# Side-chain swaps in an antibody Fv directed at a phage tail protein

A surface that mixes carboxylates with hydrophobic side chains poses a double problem: a binder must cover the nonpolar groups while compensating the charged ones for any water they lose. The site examined here, on a phage tail protein from an unclassified Campylobacter, spread such a mixture across strands and loops.

Target sequence, possibly a single domain of the protein: MATQRVKNISYLARVELDLSEAEVSGDIFIIPSGAEILALNVEVAEAGDAGLKIDLGLNDSAEFFANDLTIDILGNHASSVVTTSTKESLINYTLSTNATQGKLIFRLHYFLPSEILAEY

Starting antibody Fv: VH: QVQLVESGGGLIQPGGSLRLSCAVSGFTRGLRLRTWVRQAPGKGLEWVSVIYSLAGPFYADSVVGRFTISRDNSKNTLYLQMNSLRAEDTAVYYCASSSPHPSLRRYLSYWGQGTLVTVSS VL: DIQMTQSPSTLSASVGDRVTITCRASQSIDDDLAWYQQKPGKAPKLLIYDATKLQSGVPSRFSGSGSGTEFTLTISSLQPDDFATYYCQQVVNPSSWTFGQGTKVDIK

Computed backbone of the complex, before any changes:
Amino acid sequence: MATQRVKNISYLARVELDLSEAEVSGDIFIIPSGAEILALNVEVAEAGDAGLKIDLGLNDSAEFFANDLTIDILGNHASSVVTTSTKESLINYTLSTNATQGKLIFRLHYFLPSEILAEY
Amino acid sequence: QVQLVESGGGLIQPGGSLRLSCAVSGFTRGLRLRTWVRQAPGKGLEWVSVIYSLAGPFYADSVVGRFTISRDNSKNTLYLQMNSLRAEDTAVYYCASSSPHPSLRRYLSYWGQGTLVTVSS
Amino acid sequence: DIQMTQSPSTLSASVGDRVTITCRASQSIDDDLAWYQQKPGKAPKLLIYDATKLQSGVPSRFSGSGSGTEFTLTISSLQPDDFATYYCQQVVNPSSWTFGQGTKVDIK
């Protein structure tokens, strides 16, 4: 059996957003071209304003990962989207309205697959 | 009206350090991405650095490792810390920002009037 | 990095002339291109975004065209206020932006 050494790099990125200071929309993460995007999650660590919702997008597609997630109640949301980036990209958010309170934690997990090496 | 005002420019010797500030005022809420662009005397525009809401920062190759962009959202102020200055860094430094309009988020709709940095012995 | 090359570097024109400035990208940037105007001693001003869309407050004599690697800025009838330097800019990669070297439009 031929042995290949795999240089699979898994990246975990985590960032907090204080909703009392938040722009209505903003860019959360940058990911390189060719990345395998495995998970994008939002934790509501402090509840937002009543009825507040958030979209999670990729580049100019504002709802690519999620649409109208409720963030006025503590809890977690996970995007069901698993995809490969085709270019250097920005993962972004858009709030349904201006916020005055709350706190979110965004978590992103992606791979940069090796083209040449694999080891089992 | 949205107004960006740079400050902190001046004459400095090579190897020195300088911190530029960009104060944002006016009616536009939640200006997106904040950028430094410079222009050497008689030359064209050169992008220096960008910082996004939560992502970034990023730098041009000519300044990476020497310059640091940062912002203080509570003061609506953007900073450029410039270390190990060289004669080639002599330029007018502009801060610039995008409109909060979704279609304009990557384009520089608002510019300050610039601050001159001169690096010479 | 994506290189942006403008042509011509300088042009001379008279009031009323149709002026065309070209910008070429070293690789496809789709329509992720802006045009800026800069007058001496002033900051740049955004004219065109997304290659073809006119910024608010910009006169309709300005137009942009192109996609991919070839772009043009056209001034349909040059006015005295239009003597300036024009820059294109790509914004396709969020971590690395590039301006063209500029095109100076002088009075003939």

All structures and binding outcomes described here were computed by a predictive model, and none was measured. The prefixes H: and L: mark the binder's heavy and light chains, and residues without a prefix belong to the target. Numbering runs sequentially along each chain and follows no antibody scheme. Each trial was built on, and compared with, the best design so far, called the incumbent.

## Trial 1: H:p.Leu31Arg/H:p.Arg32Pro/L:p.Pro94Ala

In CDR-H1, H:Leu31 grazed Glu23, while H:Arg32 lay against Ser25 and Gly26, hydrogen-bonded to Ser25 and formed a salt bridge with Asp27. In CDR-L3, L:Pro94 rested on Ile30, Glu88 and Leu90. Predicted binding was greatly reduced by the swaps, and the starting design remained the incumbent.

H:Arg31 reached Ser25, and L:Ala94 kept the proline's partners while adding a backbone hydrogen bond to Glu88. H:Pro32, however, touched only Glu23. Losing the arginine's polar interactions was a plausible cause, although that swap was not tested alone.

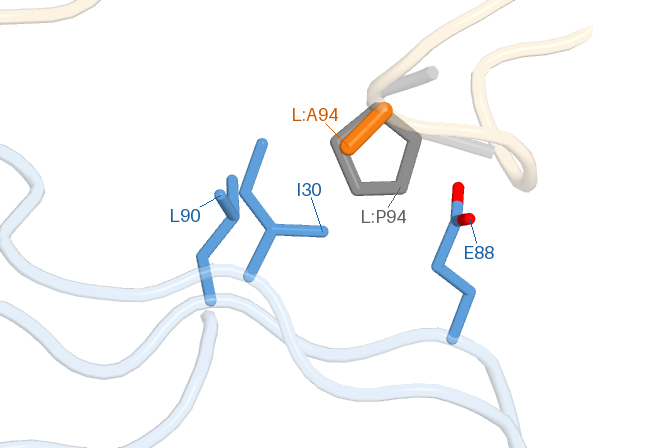
L:p.Pro94Ala beside Ile30, Glu88 and Leu90, with the old side chain in gray, the new one in orange and target residues in blue. Here and below, any dashes link polar atoms that lie close in one sampled model; the discussion ignores those that don't recur across predictions.

## Trial 2: H:p.Arg32Tyr/H:p.Leu54Ile/L:p.Pro94Tyr

These swaps replaced H:Arg32, the partner of Asp27, and L:Pro94, next to Ile30, along with H:Leu54 in CDR-H2. The leucine nestled against Val15, Leu17 and Ile28, and its backbone hydrogen-bonded to that of Asp27. The variant scored below the incumbent and was dropped.

H:Tyr32 found no lasting partner. H:Ile54 still bonded to Asp27 but retained only Val15 from the hydrophobic cluster, and neighboring H:Ala55 lost its hold on Phe29 and the Asp27 backbone. L:Tyr94 hydrogen-bonded to Asn59 and, through backbone, to Glu88. The heavy-chain losses probably outweighed such additions, but the contributions could not be separated.

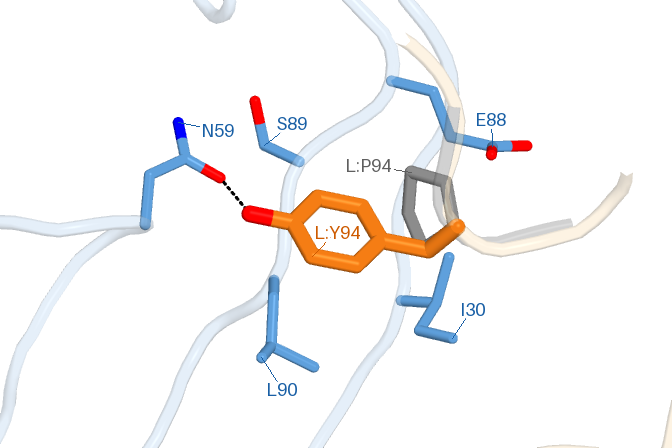
L:p.Pro94Tyr with target residues Ile30, Asn59, Glu88, Ser89 and Leu90.

## Trial 3: H:p.Phe58Tyr

This swap added a hydroxyl to H:Phe58, a CDR-H2 ring that leaned on Ile30. Predicted binding was essentially unchanged, so phenylalanine stayed.

Tyrosine met the same isoleucine, suggesting that the shared ring sufficed for this contact. Elsewhere, H:Tyr52 reached Ile30 and H:Leu54 reached Phe106, without evident benefit.

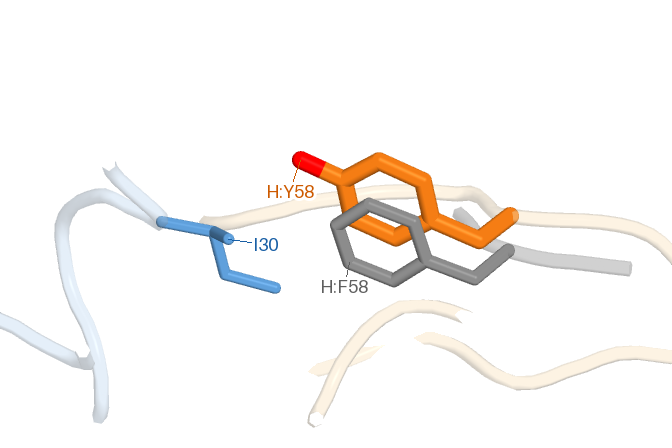
H:p.Phe58Tyr next to target Ile30.

## Trial 4: H:p.Leu104Pro

Proline replaced H:Leu104, a CDR-H3 residue with no persistent target contact. Predicted affinity increased, and the variant became the incumbent.

The proline did not engage the target either, so contacts did not explain the result. Its ring restricts backbone rotation and may have favored a useful loop shape.

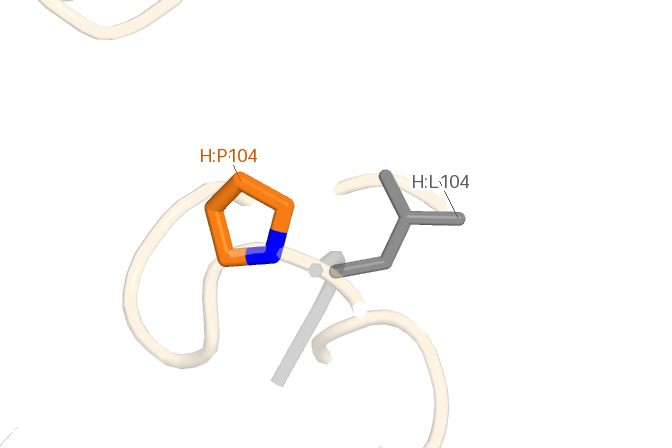
H:p.Leu104Pro, with no target residue near enough to be drawn.

## Trial 5: H:p.Tyr52Asp/H:p.Phe58Leu/H:p.Arg105His

In the incumbent, H:Tyr52 lay against Asp27 and Leu90, and H:Phe58 against Ile30. H:Arg105 in CDR-H3 formed salt bridges with Asp27 and Asp60 and hydrogen-bonded to the Asn59 backbone. The combination was predicted to destabilize the complex severely and was rejected.

The binder could not be placed reliably, leaving its new contacts unknown. Introducing a carboxylate near Asp27, removing aromatic surface and exchanging arginine for a mostly neutral histidine could each have contributed.

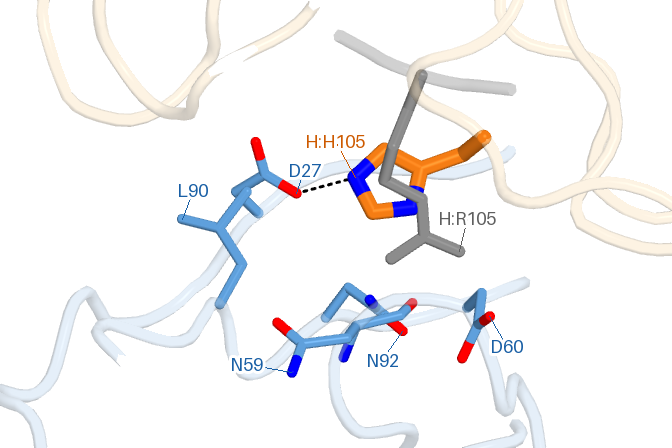
H:p.Arg105His with target residues Asp27, Asn59, Asp60, Leu90 and Asn92.

## Trial 6: L:p.Asn93Arg

Arginine replaced L:Asn93, a neutral CDR-L3 residue that touched Glu88. Predicted binding improved, and the swap was carried forward.

L:Arg93 preserved the contact and added a salt bridge with Glu88, while H:Leu54 picked up Phe106. Giving the glutamate an oppositely charged partner was the likeliest explanation.

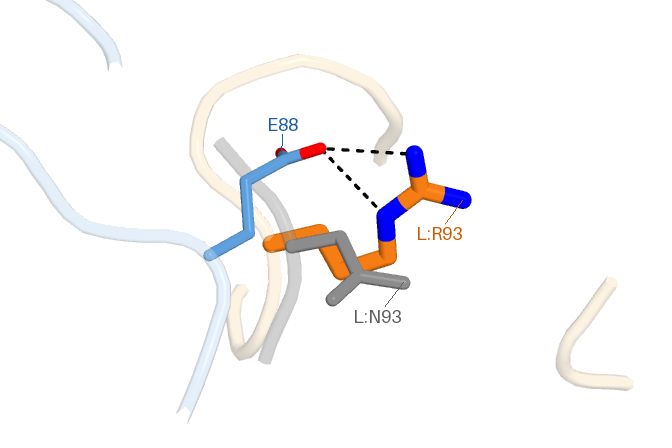
L:p.Asn93Arg next to target Glu88.

## Trial 7: H:p.Arg34Lys

H:Arg34 in CDR-H1, which formed a salt bridge with Glu23, was exchanged for lysine. The result was a predicted loss, and arginine was retained.

Lysine still paired with Glu23, but H:Arg105 lost its bridge to Asp60. Charge alone therefore seemed insufficient at this position. Arginine's longer reach and broader hydrogen-bonding group may have helped to organize the surrounding loops.

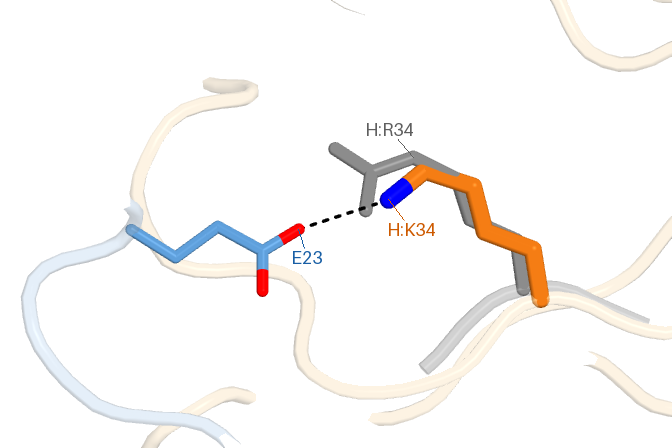
H:p.Arg34Lys next to target Glu23.

## Trial 8: H:p.Arg29Lys/H:p.Pro100Ser/H:p.Arg105Lys

H:Arg29 in CDR-H1 shared a backbone hydrogen bond with Val24 and also bonded to the Ala99 backbone. In CDR-H3, H:Pro100 had no regular partner, while H:Arg105 engaged Asn59 and Asp60. Together the swaps produced a predicted gain, and all three entered the incumbent.

H:Lys29 kept the arginine's bonds, added one to the Ser20 backbone and lay along Glu21 and Ala22. H:Ser100 hydrogen-bonded to Ser25. H:Lys105 gave up Asn59 but held its salt bridge with Asp60, which H:Pro104 now also touched. Fuller engagement of the stretch from Ser20 to Ser25 may have been responsible, though no single swap could be credited.

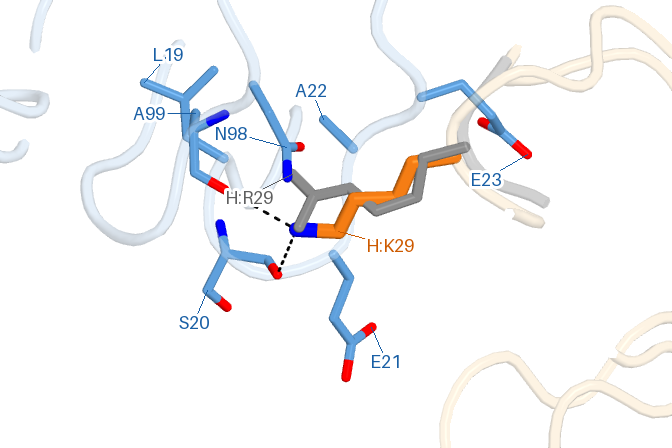
H:p.Arg29Lys with target residues Leu19 through Glu23, Asn98 and Ala99.

## Trial 9: H:p.Leu54Asn

Asparagine replaced H:Leu54, which at this stage contacted Val15, Leu17, Ile28 and Phe106. Predicted affinity decreased, and the incumbent stood.

H:Asn54 kept Val15, Ile28 and the backbone bond to Asp27 but lost Leu17 and Phe106. The backbone bond between H:Ala55 and Ile28 also disappeared. A polar amide probably suited this hydrophobic cluster poorly. Isoleucine had also covered less of it in trial 2, alongside other swaps, hinting that shape mattered too.

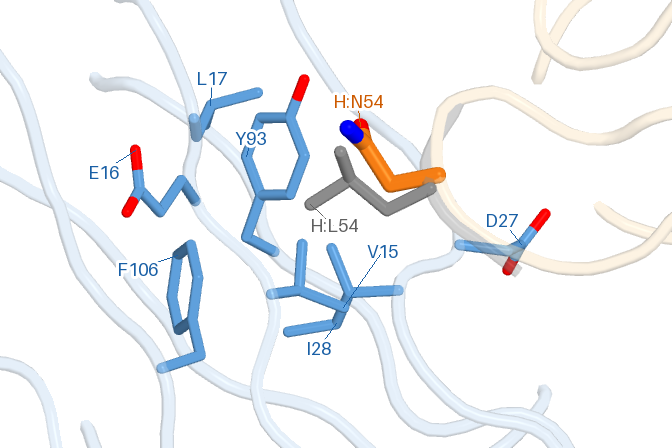
H:p.Leu54Asn among target residues including Val15, Leu17, Asp27, Ile28 and Phe106.

## Trial 10: L:p.Val92Tyr

L:Val92 in CDR-L3, which made no sustained contact, was enlarged to tyrosine. The variant scored about level with the incumbent and was not adopted.

The ring reached Lys87, and L:Asp30 and L:Asp32 formed salt bridges with the same lysine. These interactions may only have repaid the cost of ordering and desolvating a flexible side chain.

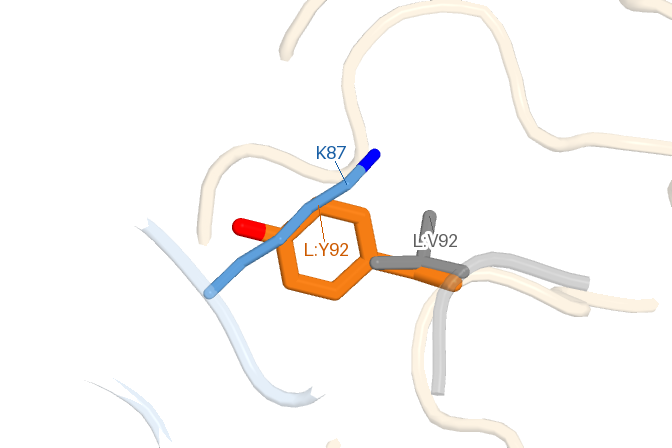
L:p.Val92Tyr next to target Lys87.

## Trial 11: H:p.Arg106Gln

This swap removed the charge of H:Arg106 in CDR-H3, which had paired with Asp60 in the starting design but now merely brushed Leu90. Predicted affinity hardly moved, and arginine stayed.

Glutamine made similarly faint contact, consistent with a position that had become peripheral. Elsewhere, L:Asp32 gained a bridge to Lys87 and H:Arg32 lost its hydrogen bond to Ser25.

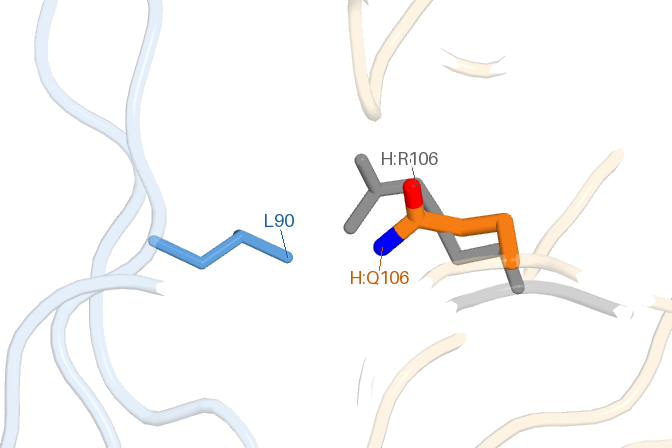
H:p.Arg106Gln next to target Leu90.

## Trial 12: L:p.Asp30Glu

L:Asp30 in CDR-L1 had no stable target partner in the incumbent and was lengthened by one methylene group. There was no clear predicted gain or loss, and the swap was set aside.

The longer side chain formed a salt bridge with Lys87. As in trials 10 and 11, engaging this loop lysine appeared to offer little, perhaps because water already satisfied its charge.

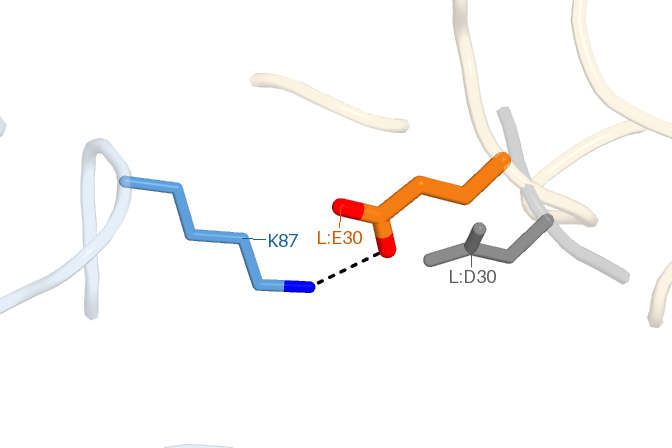
L:p.Asp30Glu next to target Lys87.

## Trial 13: H:p.Ser53Pro

Proline replaced H:Ser53 in CDR-H2, which hydrogen-bonded to Glu23 and sat against Gly26. The variant scored far below the incumbent and was discarded.

H:Pro53 still touched Gly26, but with neither a hydroxyl nor a backbone NH it could not donate a bond to Glu23. H:Leu54 also lost Phe106, and H:Ala55 lost its backbone bond to Ile28. The proline had probably disturbed the fit of the adjoining segment as well.

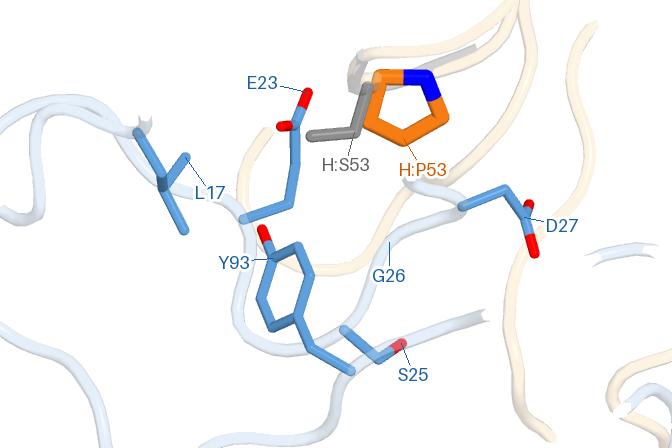
H:p.Ser53Pro with target residues Leu17, Glu23, Ser25, Gly26, Asp27 and Tyr93.

## Trial 14: H:p.Phe27Ile

H:Phe27 in CDR-H1, in glancing contact with Val24, was changed to isoleucine. Predicted binding remained about the same, and the incumbent was kept.

Isoleucine made no consistent contact. H:Lys29 lost touch with Glu21 and Ala22, while H:Arg32 settled against Asp27. These shifts were presumably minor or offset each other.

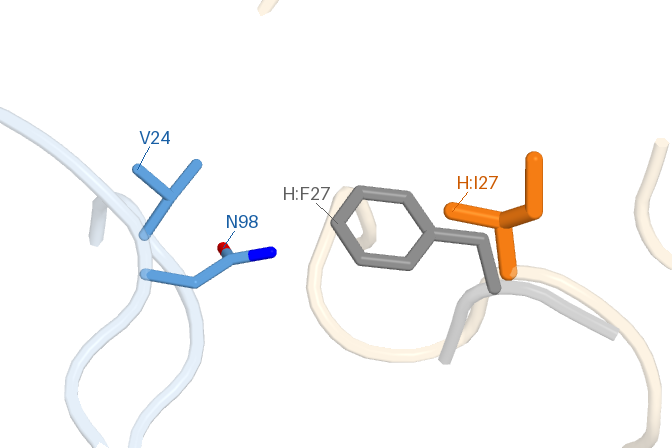
H:p.Phe27Ile with target residues Val24 and Asn98.

## The final design

The best design was the one produced in trial 8, carrying H:p.Arg29Lys/H:p.Pro100Ser/H:p.Leu104Pro/H:p.Arg105Lys/L:p.Asn93Arg. Its predicted binding was greatly improved over the start, and its interface was modelled with confidence.

Final sequence: VH: QVQLVESGGGLIQPGGSLRLSCAVSGFTKGLRLRTWVRQAPGKGLEWVSVIYSLAGPFYADSVVGRFTISRDNSKNTLYLQMNSLRAEDTAVYYCASSSSHPSPKRYLSYWGQGTLVTVSS VL: DIQMTQSPSTLSASVGDRVTITCRASQSIDDDLAWYQQKPGKAPKLLIYDATKLQSGVPSRFSGSGSGTEFTLTISSLQPDDFATYYCQQVVRPSSWTFGQGTKVDIK

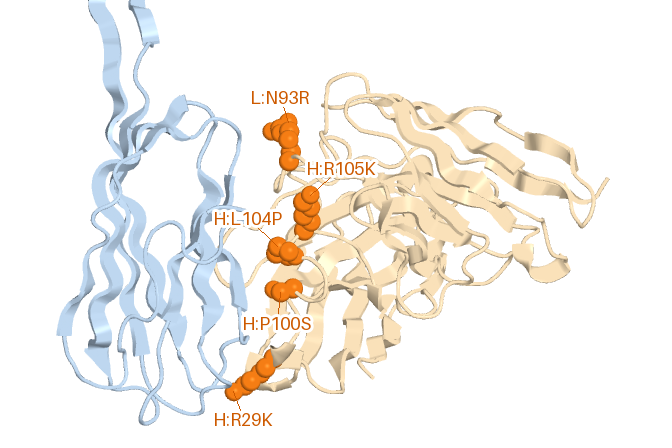
The whole final complex, with the target in pale blue, the binder in pale orange and side chains that differ from the start as orange spheres.

## What the target wants from a binder

The predictions favored a closely fitted CDR-H2. This meant a small hydrogen-bond donor, H:Ser53, facing Glu23, and the nonpolar H:Leu54 against Val15, Leu17, Ile28 and Phe106, with the loop's backbone paired to Asp27 and Ile28. H:Tyr52, H:Phe58 and L:Pro94 covered the patch formed by Ile30 and Leu90, where tyrosine served about as well as H:Phe58.

Around this core, the predictions favored positive side chains opposite the target's acids: H:Arg34 and framework H:Arg71 at Glu23, H:Arg32 at Asp27, H:Lys105 at Asp60 and L:Arg93 at Glu88. L:Arg93 and H:Pro104 each gave a predicted gain alone, whereas H:Lys29, H:Ser100 and H:Lys105 were supported only as a group.

The swaps to avoid were proline for H:Ser53, asparagine for H:Leu54 and even lysine for H:Arg34. Combinations that removed H:Arg32 or the CDR-H2 aromatic rings were also disfavored, and added contacts with Lys87 brought no predicted benefit.